Researcher: The target is the putative PTS IIA-like nitrogen-regulatory protein PtsN from Verrucomicrobiota.

Target sequence: MITIADLLRPDHIALQTRAKDPKSAIDEVAGLLKSVPAVLDFQALLKGVQSSAPCLPEPGGGFALCIPHTRGECVNEMVMSVGRSEAGIVFPNVELPVRYVFCIAVPRALAADYLRIVGLLARVFKDRTSEAELRAATTGTEFVDLLSRREAKL

Starting minibinder: NDDDVDVEMFEEVVEILRDMRNDGDVEDDEEIVESAKDLFRSLDLDSFEEILEKYIEELLSDVGDDDEFFEEADRAIRRYERRQ

This is the structural model for those sequences.
């Protein structure tokens, strides 16, 4: 069973993203996956993740996270990257500024795993203590460690 | 607001189930169903679970009625929004 800890590597985490608009943010975060061996067609991945980005509010009511994703054969394994914007980015049709962008690409055969990962992210970020700890993280290694520990307690 | 998030997540699940039906991957339906139920539980969307199960039953019967499913989903969303 695939977990967030299985998917998320420190070098696929940007805790200080530079992008200021949705397209640039998705491009920057997806760009962390460019050299991942499981990515068979990076341009198809980029195109796919720009077309679907469901979003979840964070506790405290000031920010949201969004999950640009694509399902298809641009990858042969599920891959994930994440970017954090402290100021937040205004996405179309999202009331709150987006602090986190979780970019996910998944083969069609792993659709159930994708749904499981989104559910785990929702549970972790719904918890106010977990969200506050992740927000305070300063390195990708710290972010992965915190997220993995919160996932394990579910 | 939270209602918009609920609709987006529900629509993501519906899209995945439609792709599964079109790809002929019906033998993986139990795993997808459980993952979708867990997702809805994580989002407090228990009220949509009955409609999801109805849609899955129609998918497995090889008789699609997507229009009826979307009408039921839309009504459930509106009822949920009115309660908030």
């Amino acid at each position: 069973m695939i977990t967030i800890a299985d998917l998320l590597r420190p070098d696929h985490i940007a805790l200080q993203t530079r992008a200021k608009d949705p397209k640039s943010a998705i491009d920057e975060v997806a760009g962390l996956l460019k050299s991942v061996p499981a990515v068979l067609d990076f341009q198809a991945l980029l195109k796919g993740v720009q077309s679907s980005a469901p979003c979840l509010p964070e506790p405290g009511g000031g920010f949201a996270l969004c999950i640009p994703h694509t399902r298809g054969e641009c990858v042969n394994e599920m891959v994930m990257s994440v970017g954090r914007s402290e100021a937040g980015i205004v996405f179309p049709n999202v009331e709150l500024p987006v602090r986190y962008v979780f970019c996910i690409a998944v083969p069609r055969a792993l659709a159930a795993d994708y749904l499981r990962i989104v559910g785990l992210l929702a549970r972790v970020f719904k918890d106010r203590t977990s969200e506050a700890e992740l927000r305070a993280a300063t390195t990708g290694t710290e972010f992965v460690d915190l997220l993995s520990r919160r996932e394990a307690k579910l | 607001n939270d209602d918009d998030v609920d609709v987006e997540m529900f629509e993501e699940v519906v899209e995945i189930l439609r792709d599964m039906r079109n790809d002929g991957d019906v033998e993986d339906d139990e795993e997808i169903v459980e993952s979708a139920k867990d997702l809805f539980r994580s989002l407090d969307l228990d009220s949509f679970e009955e409609i999801l199960e109805k849609y899955i039953e129609e998918l497995l019967s090889d008789v699609g009625d997507d229009d009826e499913f979307f009408e039921e989903a839309d009504r459930a969303i509106r009822r949920y929004e009115r309660r908030q």

Effects on binding are inferred from computed structures of the complex, so neither structures nor outcomes are measured.

What happens with leucine in place of the binder's Asp2 and threonine in place of Asp44?

Modeller: The pair is predicted to be damaging, and no reliable pose emerges. Both sit in loops: Asp2 only grazes target Pro57, while Asp44 forms a salt bridge with target Lys126. Threonine cannot supply that charge, but either edit could be responsible.

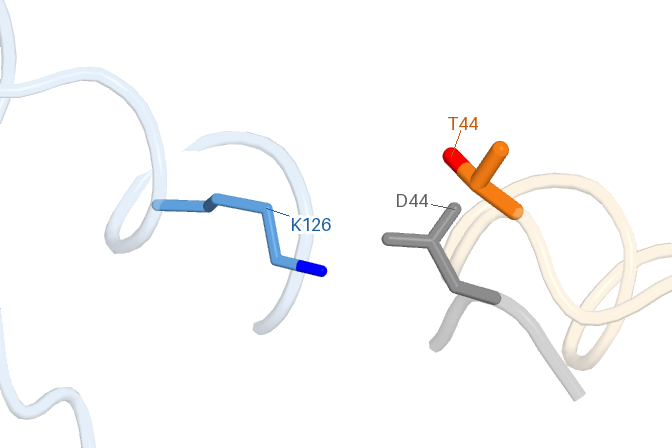
Threonine in place of Asp44 near Lys126, with old side chains gray, new ones orange and target residues blue. Only one of the repeated predictions is pictured each time, with dashes for its possible hydrogen bonds; the text follows the consensus of the predictions, so the two can differ.

Researcher: What about glutamate in place of Asp19, with arginine in place of Ile32?

Modeller: This too is predicted to be damaging, with the docking uncertain. Asp19, in helix 1, pairs with target Arg71 and Arg108, and Ile32, in helix 2, rests against target Ala112. A longer acid or a bulky cation might fit poorly.

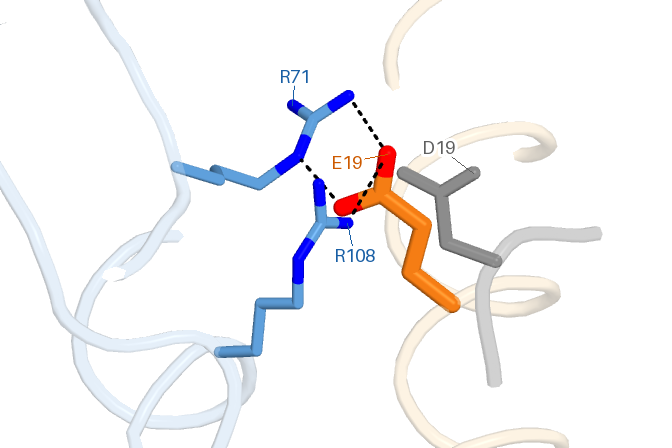
Glutamate in place of Asp19, beside target Arg71 and Arg108.

Researcher: And arginine in place of Glu31?

Modeller: That is predicted to be advantageous, and becomes the current lead. In helix 2, Glu31 pairs with target Arg116 but lies close to the like-charged Asp113. Arginine bridges to Asp113 instead and still touches target Ala112, so replacing repulsion with attraction probably explains the gain.

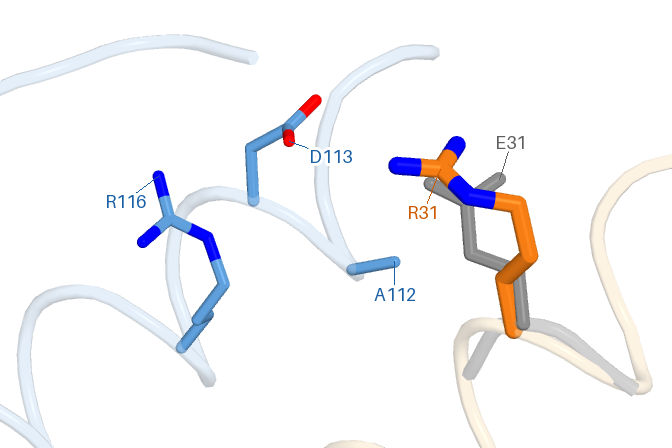
Arginine in place of Glu31, with target Ala112, Asp113 and Arg116.

Researcher: Next, isoleucine in place of Glu12 and glutamate in place of Ser42?

Modeller: Together they are predicted to be severely damaging, leaving no trustworthy pose. Glu12 hydrogen-bonds to target Ser52 and His69, which isoleucine's side chain cannot do. Ser42 lies against target Arg123, where glutamate may be too long despite its complementary charge.

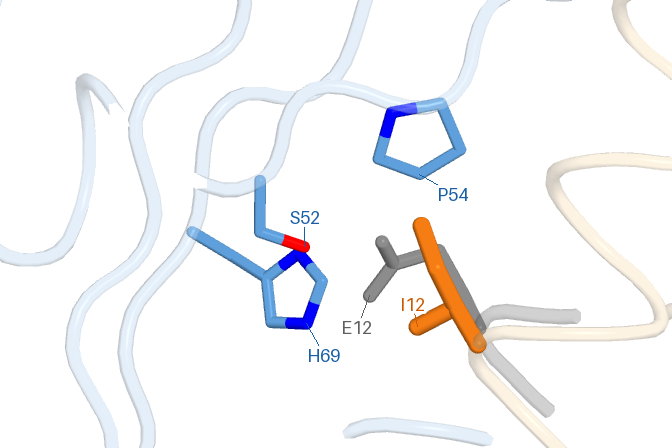
Isoleucine in place of Glu12, overlaid near target Ser52, Pro54 and His69.

Researcher: How about glycine in place of Val5 and asparagine in place of Ser35?

Modeller: The prediction is strongly advantageous, so both join Arg31 in the current lead. Glycine gives up most of valine's packing on target Cys55 and Leu56. Asparagine keeps serine's hydrogen bond to the target's Ala112 backbone and its contact with Leu115, and reaches Arg116. Helix 1 may settle better, or helix 2 fit more closely; the contributions cannot be separated.

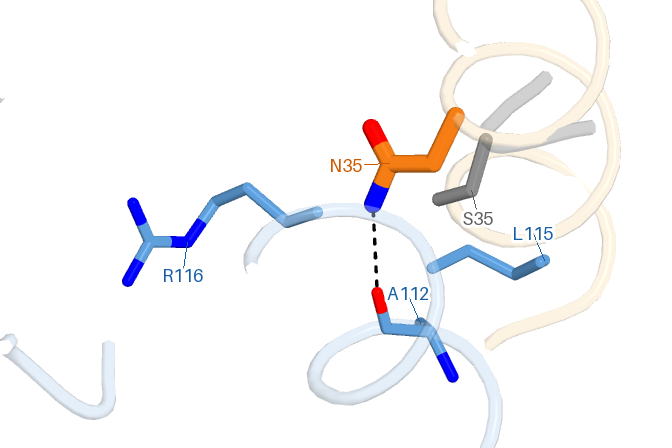
Asparagine in place of Ser35, with target Ala112, Leu115 and Arg116.

Researcher: Tyrosine in place of Asp6, plus glutamate in place of Asp19?

Modeller: These are predicted to be damaging. Asp6 only brushes target Leu56, whereas tyrosine lies against Leu56 and Pro57 and hydrogen-bonds to the latter's backbone. Glu19 keeps the bridges to target Arg71 and Arg108. The binder's Leu43 moves from target Leu56 to Ala122, but nothing clearly explains the decline.

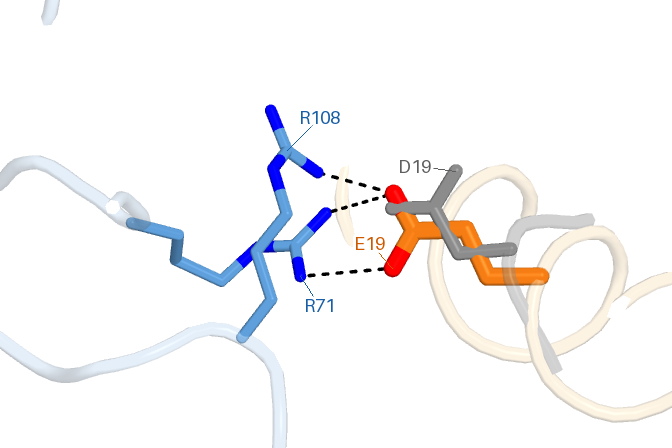
Glutamate in place of Asp19, with target Arg71 and Arg108.

Researcher: What does histidine in place of Met9 do?

Modeller: It is predicted to be highly damaging, and the binder has no dependable placement. Met9, in helix 1, leans on target Pro54. A flexible, nonpolar chain presumably suits that surface better than a rigid, polar ring.

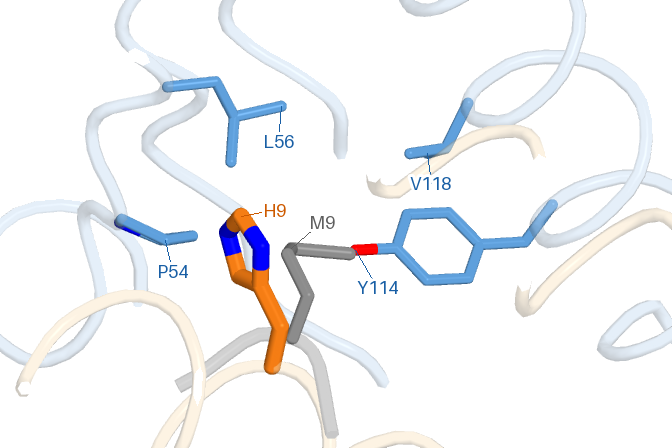
Histidine in place of Met9, overlaid near target Pro54, Leu56, Tyr114 and Val118.

Researcher: Suppose histidine in place of Met9 comes with glutamine in place of Arg83?

Modeller: Again the prediction is severely damaging. His9 leaves target Pro54 for Leu56 and Pro57, and the binder's Glu8 also loses Pro54. Position 83, in helix 4, has no lasting target contact either way, so histidine is the likely cause.

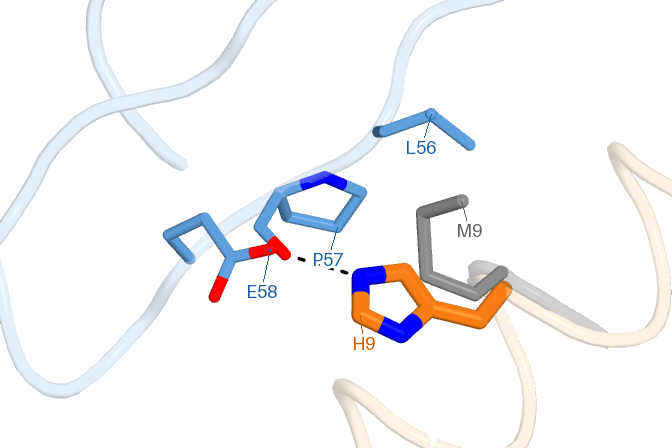
Histidine in place of Met9, superposed near target Leu56, Pro57 and Glu58.

Researcher: And tyrosine in place of Asp6 with histidine in place of Met9?

Modeller: That combination is predicted to be very damaging. Tyr6 meets target Pro57, while His9 stays on target Pro54 and hydrogen-bonds to the Cys55 backbone. Touching Pro54 is apparently not enough to replace methionine.

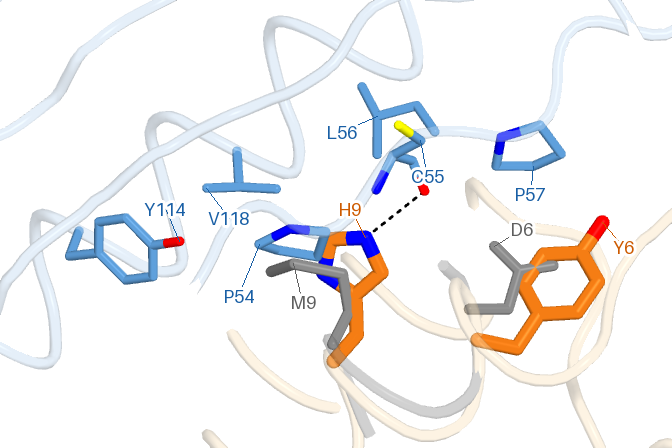
Histidine in place of Met9 and tyrosine in place of Asp6, near target Pro54, Cys55, Leu56 and Pro57.

Researcher: Leucine in place of Glu8?

Modeller: This is predicted to be tolerated, with essentially no change, and the current lead stays. Both side chains lie against target Pro54, suggesting that this helix 1 contact needs carbon atoms more than charge.

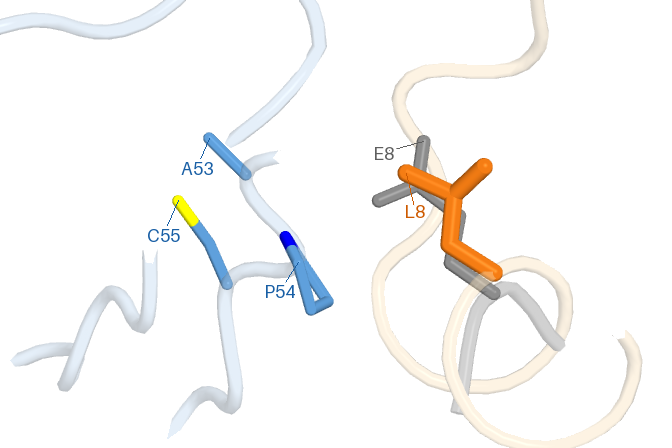
Leucine in place of Glu8, with target Ala53, Pro54 and Cys55.

Researcher: What of valine in place of Glu8 and tyrosine in place of Ala36?

Modeller: They are predicted to be heavily damaging. The binder docks differently, with Val8 on target Leu56 rather than Pro54. Ala36 only skims target Leu115, while tyrosine contacts Ala112. The large ring may force the rearrangement, though valine could contribute.

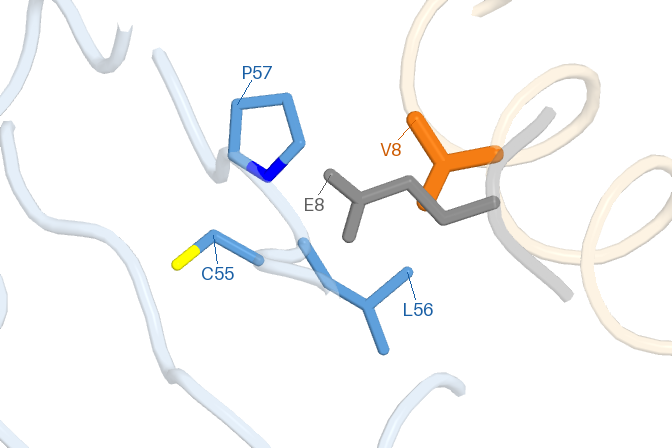
Valine in place of Glu8, superposed near target Cys55, Leu56 and Pro57.

Researcher: Phenylalanine in place of Ile16?

Modeller: A damaging effect is predicted. Ile16, in helix 1, nestles against target Arg71, Tyr114 and Leu115. The ring trades Leu115 for His69 and Ala111, and the binder's Glu12 and Asp19 lose their salt bridges to Arg71. Extra bulk seems to disturb the neighbouring charge pairs.

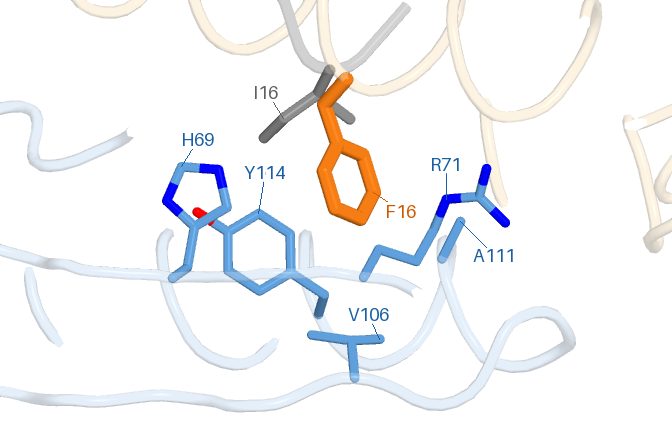
Phenylalanine in place of Ile16, superposed near target His69, Arg71, Ala111 and Tyr114.

Researcher: And phenylalanine in place of Ile16 together with alanine in place of Ser42?

Modeller: That is predicted to be severely damaging, more so than phenylalanine alone. The ring sits as before, but Glu12 now loses target His69 as well as Arg71. Ala42 keeps the backbone hydrogen bond to target Lys126 but cannot make serine's bond to Arg123, which may add to the cost.

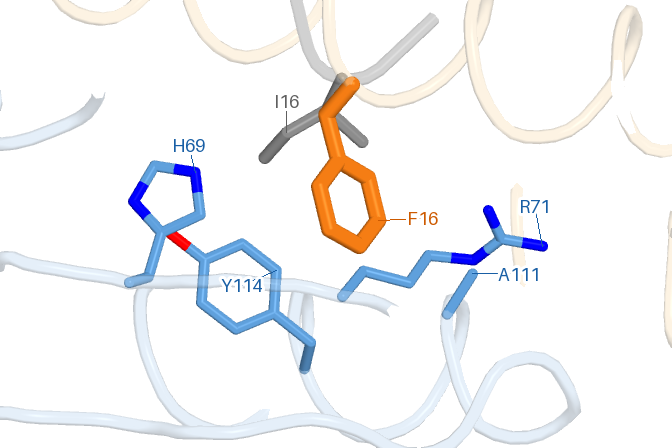
Phenylalanine in place of Ile16, superposed beside target His69, Arg71, Ala111 and Tyr114.

Researcher: Valine in place of Ile32?

Modeller: The smaller residue is predicted to be damaging. It still touches target Ala112, and the binder's Asp23 even gains a bridge to target Arg108. The contacts don't explain the loss, though valine may fill the space less well.

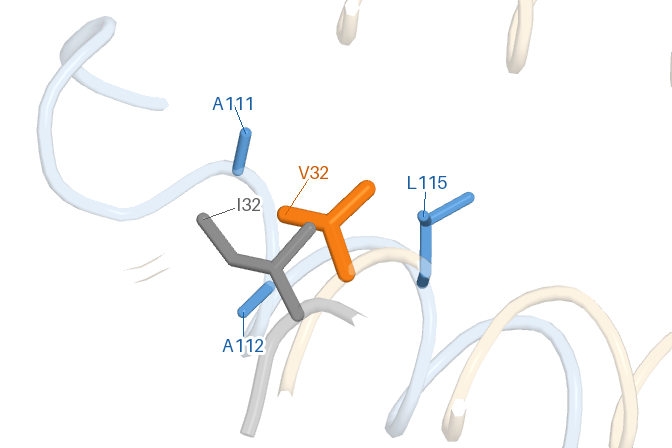
Valine in place of Ile32, with target Ala111, Ala112 and Leu115.

Researcher: How do histidine in place of Glu8 and glutamine in place of Asp28 fare?

Modeller: They are predicted to be damaging. His8 stays on target Pro54 and adds a hydrogen bond to Ser52. Gln28, in a loop, bonds to the target's Ala109 backbone, which aspartate hardly reaches. These gains leave the decline unexplained.

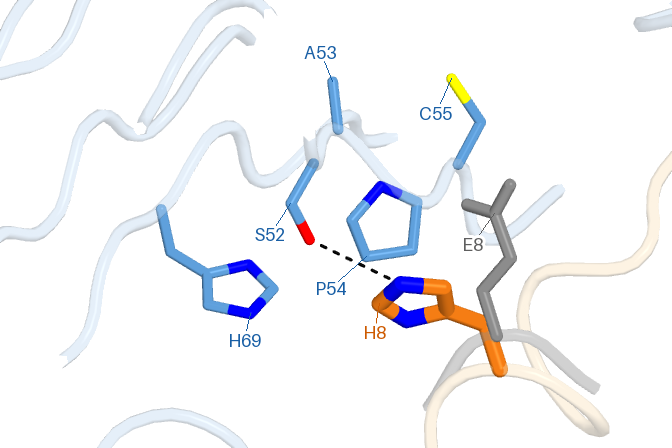
Histidine in place of Glu8, near target Ser52, Pro54 and His69.

Researcher: Histidine in place of Met9 with glutamate in place of Asp19?

Modeller: The outcome is predicted to be highly damaging. The pose shifts, taking His9 from target Pro54 to Leu56 and Pro57. Glu19 keeps target Arg71 but loses Arg108, and bonds to Ser52 and His69, while Glu12 loses His69. Helix 1 appears to slide out of register.

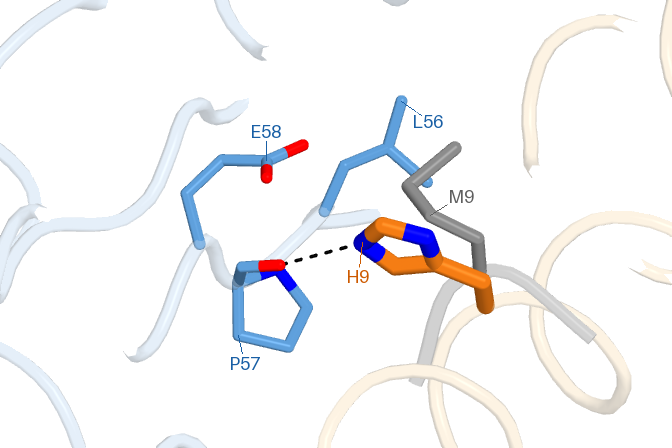
Histidine in place of Met9, superposed beside target Leu56, Pro57 and Glu58.

Researcher: Glycine in place of Asp44?

Modeller: It is predicted to be tolerated, about level with the current lead, which is kept. The loop's salt bridge to target Lys126 disappears, as does Ser42's hydrogen bond to target Arg123, so neither seems essential here.

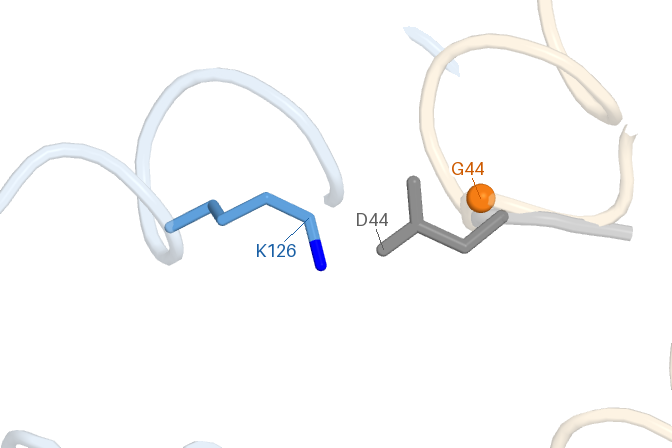
Glycine in place of Asp44, beside target Lys126.

Researcher: Alanine in place of Val33, with glutamine in place of Glu49?

Modeller: These edits are predicted to be damaging. Neither position, in helices 2 and 3 respectively, contacts the target consistently before or after. An effect on the binder's own fold is possible.

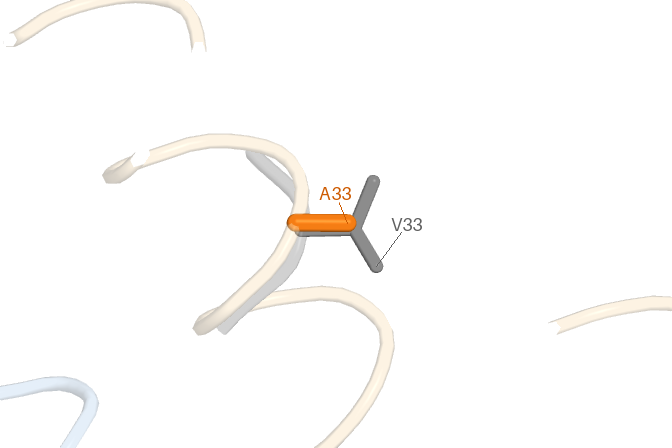
Alanine in place of Val33, with no target residue close enough to draw.

Researcher: Which design comes out best, and what does this target want?

Modeller: The best carries Gly5, Arg31 and Asn35, and is predicted to be far better than the start, with a confidently modelled interface.

Final sequence: NDDDGDVEMFEEVVEILRDMRNDGDVEDDERIVENAKDLFRSLDLDSFEEILEKYIEELLSDVGDDDEFFEEADRAIRRYERRQ

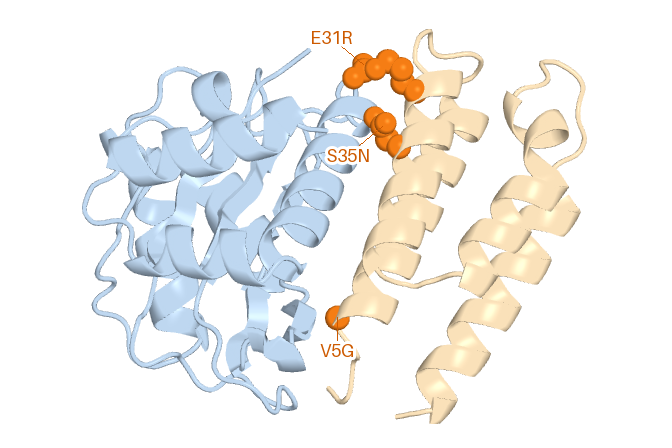
The final complex, with the target pale blue, the binder pale orange and changed side chains as orange spheres.

The predictions favor an interface carried by helices 1 and 2. In helix 1, they favor methionine at 9 against target Pro54, isoleucine at 16 against Tyr114 and Leu115, and the acids Glu12 and Asp19 facing the target's His69, Arg71 and Arg108. In helix 2, they favor arginine at 31 opposite target Asp113, isoleucine at 32 on Ala112 and serine at 42 near Arg123, with Leu39 resting on Val118. Asn35, bonded to the target's Ala112 backbone, is favored in combination with Gly5.

Position 8 accepts leucine and position 44 glycine. The predictions argue against histidine at 9, an aromatic ring at 16 and shortening 32 to valine, and added contacts often fail to pay when existing ones are displaced.